# Designing an antibody Fv against a Ligilactobacillus minor capsid protein

Target, a minor capsid protein from Ligilactobacillus (possibly a single domain): MDLTEMLATKINEMQNLPYPCVINYLSENEGLAIYPVVGSATEFADWAGNLTKNIKYEIQMRGTDPQLCINTMWRIASMLDSLEKLDSKNGSYIFQDLNIDNEPSLTDADTSGHFQYTLGFSVQIYQTKGMLNNG

Starting heavy and light chains, each numbered sequentially: VH: EVQLQQSGPELVKPGASVKISCKASGYNFSIGSMHWVKQSHGKSLEWVGYTILHNGETGYNQKFKSKATLTLDNSSRTAYMELRSLTSEDSAVYYCVRTGVFPEGSYKMYWGQGTTLTVSS VL: DIKMTQSPSSMYASLGERVTITCKASQGIGKKLSWFQQKPGKSPKTLIYRADRLSDGVPSRFSGSGSGQDYSLTISSLEYEDMGIYYCLQYYDEPLTFGAGTKLELK

The predicted pose of the binder on its target:
């Protein structure tokens, strides 16, 4: 399932990002990362055996300019909140909806002057019985 | 709120075909699946099959595979069930049922109002 | 095909009474069971999905329970508006199959 890769690609299409968004890796000094929240997924089967899943994500940004970090994170949150479509490249899911769960906020600061900001969101996807069997 | 509006009652002769429609109102017509249920004698319920609203894929109860054809028209937000080679045993009320999770995050099951089919010589 | 055996086929009950209706599946269905209420001349209304989850807008006097092959619908305190026919449905495996119904009448 390529949902995380498609989200990262969509973020990296944004103009004027200070750092590329990397999956599951945040640099010690500065960077932008997306993480699926492990063990957070919920699922529900319909009458046809198709699954609706809700998957939680976090985006984290580190840098030395807190105003740049928070402004960048709000631009990301606004872009994600407006998202109506996010097609899978390999047909492994159908995008349904995305909701911001936690607005961007400061979650860490170190003595070396690095700030970490975090936002949380959830993605609702639909997987047909055929997609699950072919996966 | 999602509502399902079915086409009106049908009185037809044996051997004919009929096409029953089920129009969905509200957002997100691509969410979930549309199922069809036959109710005979005012009590007996049978599942006919489904159409996946996102892509039009279908599945059938083997009992109805030679009787029913399920189709979808996205532009009109309407699912169809065609019943062919009608006999008196096809006389029933037919329901469409939409299942899925809507943008509010809640799981929903909506029943149409039913379409009465009478097959009489 | 999974057979759904619903009991009783009909019953009488008094206002305020606790009512329990059962469905037995011919094999385990993993809680993929729904309960419906149908009043005369009306389409069915979903009460319970996934064996024990209450549908939106359904009064809290309704509850579902069960696992494996054995499932129950309970009305904790019967009200006049609860009269009608109750059905179970398994959606574990195709073809989807319904119970024969339980007619609930005022005593």

All structures and binding effects here are computed predictions that only experiments could confirm.

## Step 1

Problem: Heavy G32 grazes target Y126, heavy Y107 rests against target F44 and D46, and light Y49 also meets F44. What happens with heavy G32->L, heavy Y107->F and light Y49->G together?

Solution: The variant is less likely to bind, by the model, so the starting design remains the parent sequence. No reliable binding arrangement emerges. Added bulk at heavy 32 or the loss of a ring beside target F44 could be responsible, but this step cannot separate the mutations.

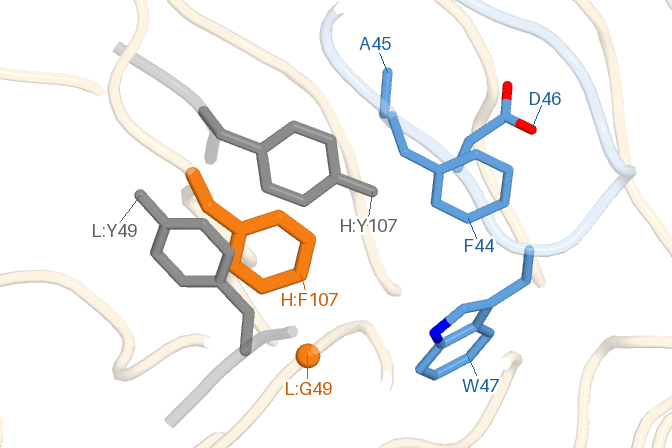
Heavy Y107->F and light Y49->G near target F44, D46 and W47, with old side chains gray, new ones orange and target residues blue. The close-ups each come from a single predicted structure, whose polar contacts are dashed; the text counts only contacts that most of the models share.

## Step 2

Problem: Light E94, in CDR-L3, only brushes target A48. How does light E94->H fare?

Solution: It is computed to be favorable and enters the parent sequence. The histidine hydrogen-bonds to the backbone of target W47 and lies against A48. A closer hold on this loop probably outweighs two losses: the bond from heavy S33 to target D46 and the contact of heavy I52 with target T128.

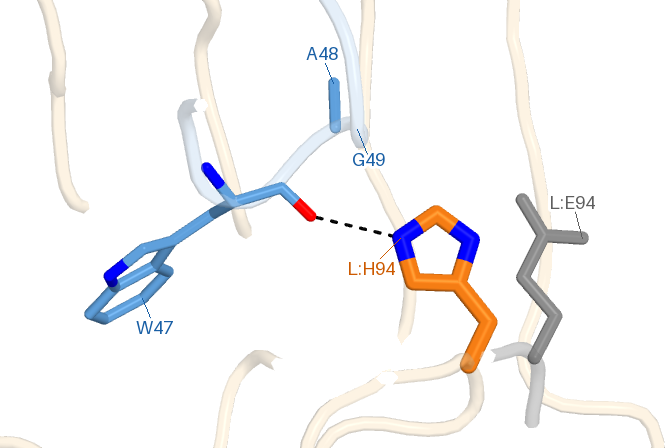
Light E94->H beside target W47, A48 and G49.

## Step 3

Problem: In CDR-H3, heavy F102 skims target Q124, heavy E104 has no lasting contact, and heavy Y107 meets target F44 and D46. What follows from heavy F102->M, E104->R and Y107->L?

Solution: This design is expected to be a stronger binder, and all three mutations carry forward. The binder shifts on the target. Heavy M102 touches target E43, T52 and Q124, with a backbone hydrogen bond to Q96. The heavy R104 backbone bonds to target D97, and heavy L107 sits against target F44 and T52.

Elsewhere, heavy S33 regains target D46, heavy Y27 bonds to target Q96 and heavy H54 reaches target M131, while heavy V101 loses contacts. Replacing rigid rings may let the loop settle onto the target's strands, though no single mutation can be credited.

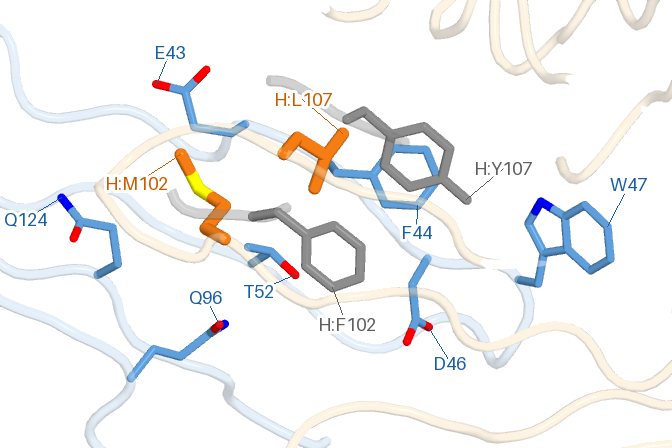
Heavy F102->M and Y107->L with target E43, F44, T52, Q96 and Q124.

## Step 4

Problem: Heavy P103, in CDR-H3, makes glancing contact with target D97. What is the effect of heavy P103->E?

Solution: The variant is far superior by the score and becomes the parent sequence. The glutamate lies near target D97, a pairing of like charges that does not explain the gain. Removing proline may free the loop to fit better: heavy M102 now reaches target F44, K53 and N54, although it leaves E43. The bonds from heavy Y27 to target Q96 and from heavy R104 to target D97 also disappear.

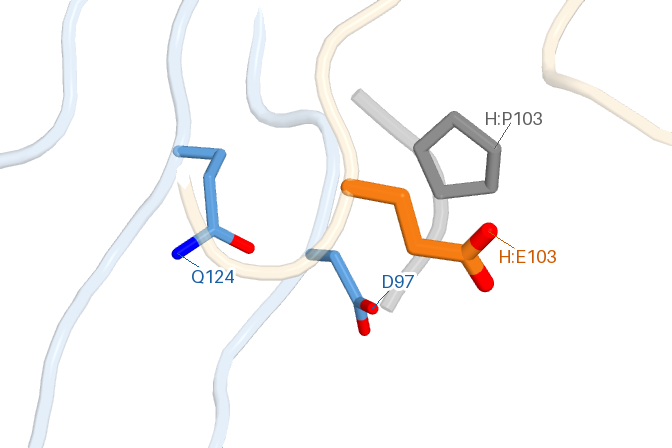
Heavy P103->E near target D97 and Q124.

## Step 5

Problem: Heavy S33 hydrogen-bonds to target D46, and the heavy G100 backbone to target Q96, while light H94 engages target W47 and A48. How do heavy S33->W, heavy G100->L and light H94->P perform?

Solution: They are predicted to be severely damaging and are dropped. The binder can no longer be placed with confidence. Two small residues become bulky, and proline cannot reproduce histidine's hydrogen bond, so any of the three could contribute.

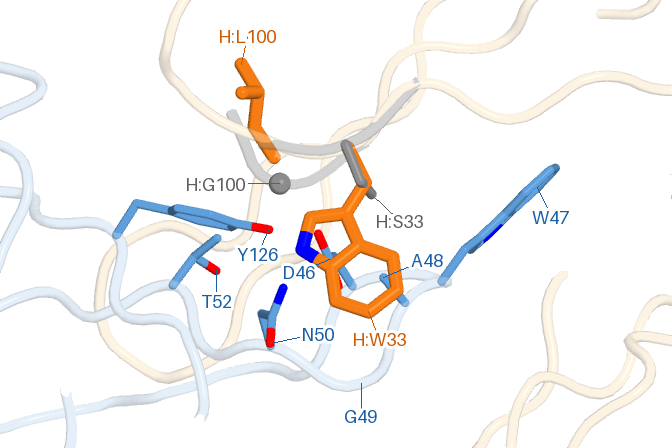
Heavy S33->W and G100->L laid onto the parent's pose, near target D46, W47, T52 and Y126.

## Step 6

Problem: Heavy G32, in CDR-H1, lightly touches target D46 and Y126. What does heavy G32->V do?

Solution: Binding becomes much less likely, by the model, and glycine stays. No dependable complex is predicted. There may be no room for a branched side chain, or the loop may need a backbone shape that glycine adopts most easily.

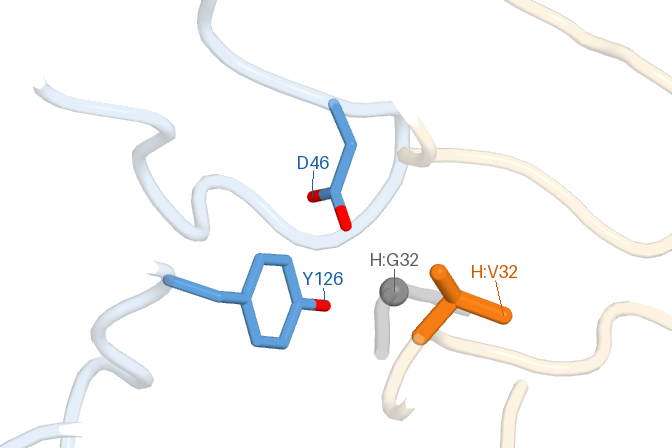
Heavy G32->V beside target D46 and Y126.

## Step 7

Problem: The backbone of heavy G100, in CDR-H3, hydrogen-bonds to target Q96. How does heavy G100->N compare?

Solution: A much weaker binder is expected, so the parent sequence stands. Asparagine contacts target F44, D46 and Y126 and bonds to T52, and CDR-H1 gains contacts too. However, heavy T99 loses its bond to the target W47 backbone, and heavy M102 leaves target F44 and K53. The added side chain seems to make its contacts by disturbing a better loop arrangement.

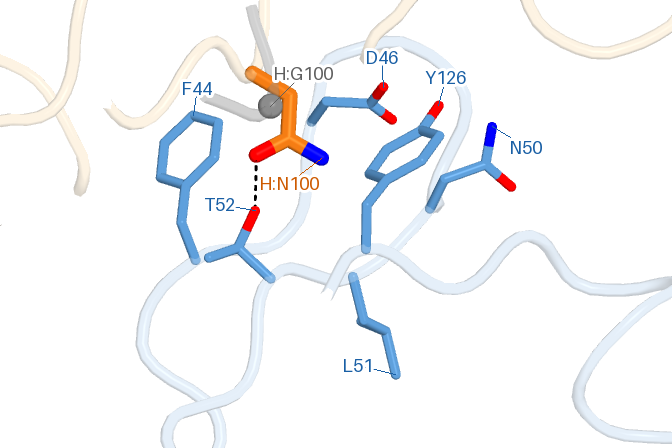
Heavy G100->N among target F44, D46, T52 and Y126.

## Step 8

Problem: Heavy G105, also in CDR-H3, is just within reach of target N54 and Q124. What comes of heavy G105->N?

Solution: It is predicted to be tolerated, without clear gain, and is not kept. Asparagine hydrogen-bonds to target N54, and heavy I31 picks up target I94 and Y126. Losses may offset this, since heavy G100 no longer bonds to target Q96 and heavy L107 leaves target T52.

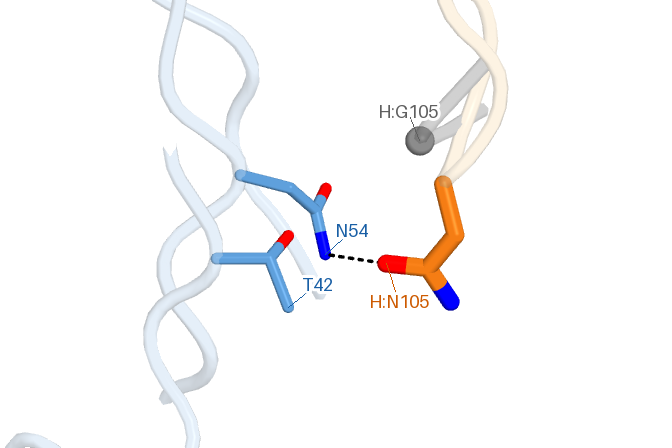
Heavy G105->N near target T42 and N54.

## Step 9

Problem: Heavy R104 lies against target N99, and its backbone hydrogen-bonds to target Q124. What results from heavy R104->F?

Solution: The mutation is computed to be unfavorable, so arginine remains. Phenylalanine keeps the contact with target N99, but the backbone bond is gone. A flexible, positive side chain plausibly suits this polar patch, near acidic target D97 and heavy E103, better than a hydrophobic ring.

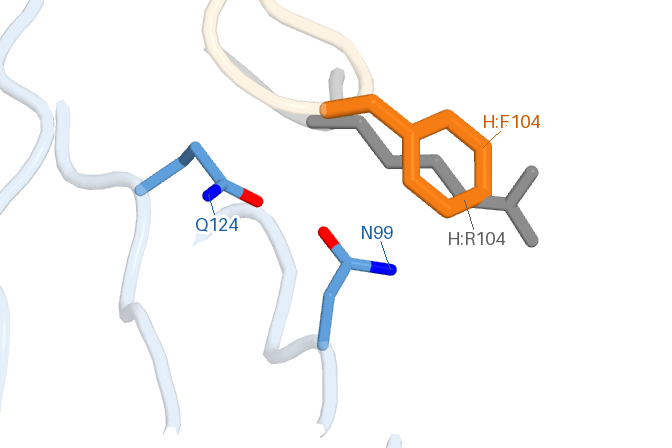
Heavy R104->F with target N99 and Q124.

## Step 10

Problem: Heavy G32 still grazes target D46 and Y126. What happens when heavy G32->L is made alone?

Solution: The design is far inferior by the score and is set aside. As with valine, no convincing docked structure appears. Leucine branches farther from the backbone yet fares similarly, which suggests a need for glycine's small size or flexibility. This mutation may also have contributed in step 1, although the parent sequence differs.

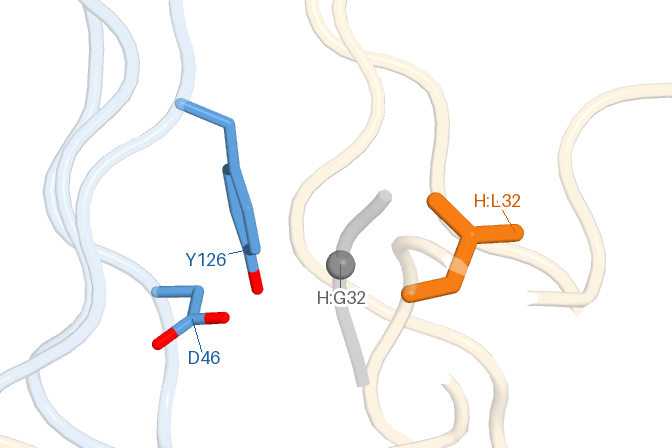
Heavy G32->L beside target D46 and Y126.

## Step 11

Problem: Heavy S33, in CDR-H1, hydrogen-bonds to target D46. How does heavy S33->V affect the design?

Solution: It is expected to be a far weaker binder, and serine is retained. Valine touches target A48 but has no hydroxyl to offer D46. Heavy T99 also loses its bond to the target W47 backbone. The aspartate probably needs a small polar partner here, which a hydrophobic contact cannot replace.

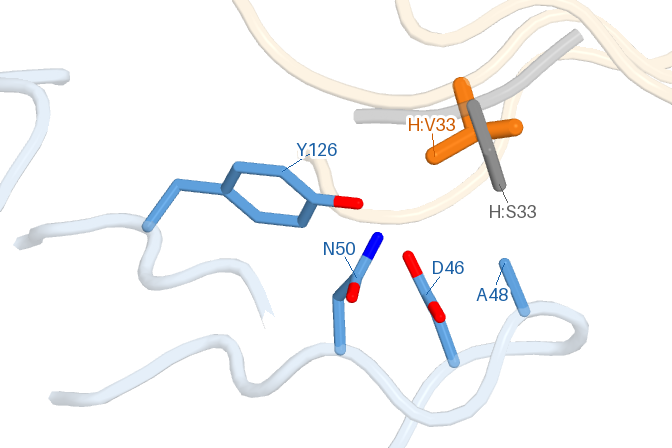
Heavy S33->V near target D46, A48, N50 and Y126.

## Step 12

Problem: Heavy Y50, in CDR-H2, leans on target A48. What is the outcome of heavy Y50->D?

Solution: The variant is about as likely to bind, by the model, and the parent sequence is unchanged. Aspartate scarcely reaches target A48. The ring's contact seems dispensable, perhaps because heavy H35 and light H94 also cover that alanine.

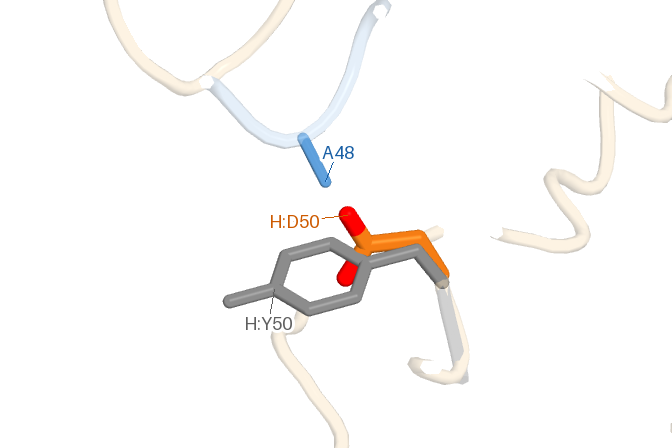
Heavy Y50->D beside target A48.

## Step 13

Problem: Light Y91, in CDR-L3, presses against target W47. What does light Y91->F change?

Solution: The mutation is computed to be roughly neutral and is not adopted. Phenylalanine keeps the contact with target W47, suggesting that the ring matters more than the hydroxyl. Heavy M102 loses target K53 and light Y49 loses target F44, at little apparent cost.

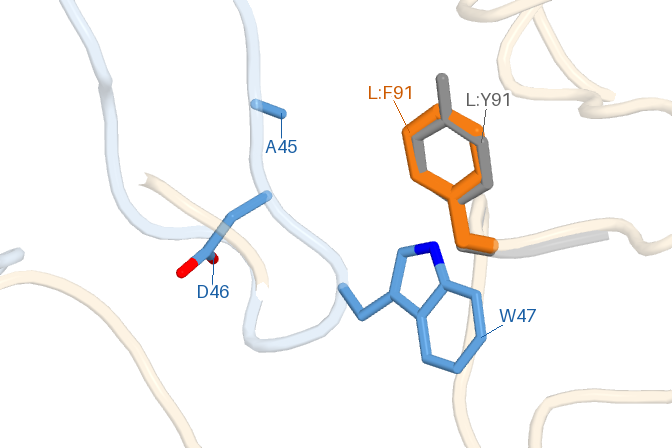
Light Y91->F with target A45, D46 and W47.

## Step 14

Problem: Heavy V101, in CDR-H3, has only faint contact with target T52 and Q96. How does heavy V101->N turn out?

Solution: It is predicted to be highly damaging, so valine stays. Asparagine rests on target T52 and makes a backbone bond to Q96, and some contacts form elsewhere. Yet heavy G100 loses its own bond to target Q96, and heavy M102 leaves target F44 and T52. Valine may serve mainly to keep its neighbors in position.

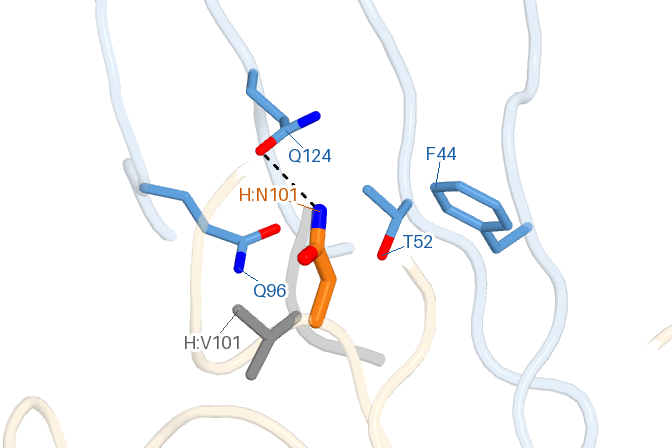
Heavy V101->N among target F44, T52, Q96 and Q124.

## Step 15

Problem: Heavy S33 bonds to target D46, the heavy G100 backbone bonds to target Q96, and light L96 flanks target W47. What do heavy S33->P, heavy G100->Y and light L96->Q do together?

Solution: The combination is computed to be strongly unfavorable and is discarded. Its position on the target is uncertain. Steps 7 and 11 point to both heavy positions as sensitive, and a polar residue beside target W47 may add to the cost, but their shares are unknown.

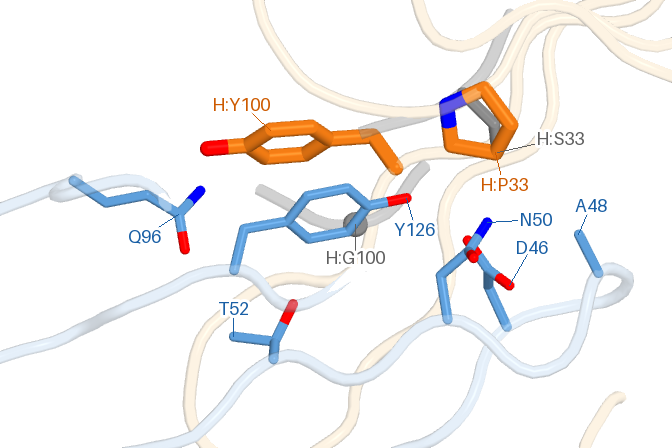
Heavy S33->P and G100->Y near target D46, T52, Q96 and Y126.

## Step 16

Problem: Light R53, in CDR-L2, lies along target F44. What follows from light R53->Q?

Solution: The two designs are about level by the score, so the parent sequence keeps arginine. Glutamine makes no persistent target contact, and heavy M102 loses target K53. The arginine is probably peripheral, as several other binder residues surround target F44.

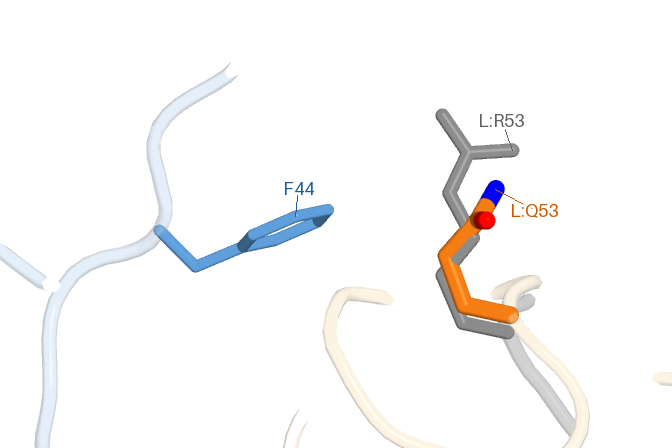
Light R53->Q beside target F44.

## Step 17

Problem: Heavy I31 contacts target Q96, heavy T99 touches target W47 and bonds to its backbone, and heavy V101 brushes target T52 and Q96. How do heavy I31->H, T99->I and V101->T fare?

Solution: This variant is far less likely to bind, by the model, and is not carried forward. No trustworthy binding geometry is found. Losing the threonine hydroxyl near target W47 is one plausible cause and added polarity at heavy 101 another, but neither is isolated here.

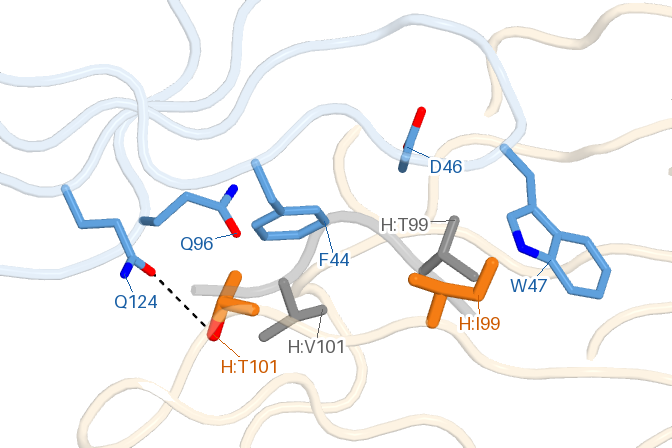
Heavy V101->T and T99->I with target F44, D46, W47, Q96 and Q124.

## What this target wants from a binder

The best design carries light E94->H and heavy F102->M, P103->E, E104->R and Y107->L. Its interface is confidently modelled, and it is expected to be a much stronger binder than the starting design.

Final sequence: VH: EVQLQQSGPELVKPGASVKISCKASGYNFSIGSMHWVKQSHGKSLEWVGYTILHNGETGYNQKFKSKATLTLDNSSRTAYMELRSLTSEDSAVYYCVRTGVMERGSLKMYWGQGTTLTVSS VL: DIKMTQSPSSMYASLGERVTITCKASQGIGKKLSWFQQKPGKSPKTLIYRADRLSDGVPSRFSGSGSGQDYSLTISSLEYEDMGIYYCLQYYDHPLTFGAGTKLELK

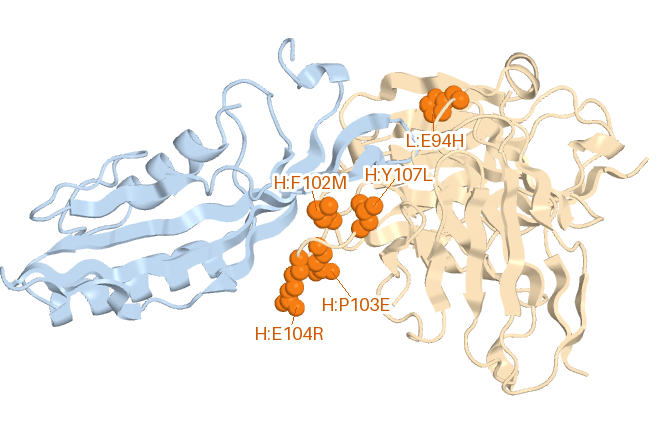
The final complex, with the target pale blue, the binder pale orange and side chains that differ from the start as orange spheres.

The predictions favor a largely hydrophobic, aromatic pocket around target W47, formed by heavy H35, V97, T99, M109 and W111 with light F36, L89, Y91 and L96. Phenylalanine also serves at light 91. Polar partners complete the site: heavy T99 and light H94 bond to the target W47 backbone, and the small heavy S33 bonds to target D46.

Along the target's strands, the favored CDR-H3 places flexible hydrophobic residues, heavy M102 and L107, against target F44 and T52, and makes backbone bonds to target Q96 and Q124. Glutamate is preferred to proline at heavy 103, and arginine to phenylalanine at heavy 104. Heavy 50, heavy 105 and light 53 each accept the substitution tried.

The predictions argue against enlarging heavy G32 or G100, removing the hydroxyl of heavy S33, or putting asparagine in place of heavy V101. They favor preserving the fit of the whole loop over adding local contacts that displace its neighbors.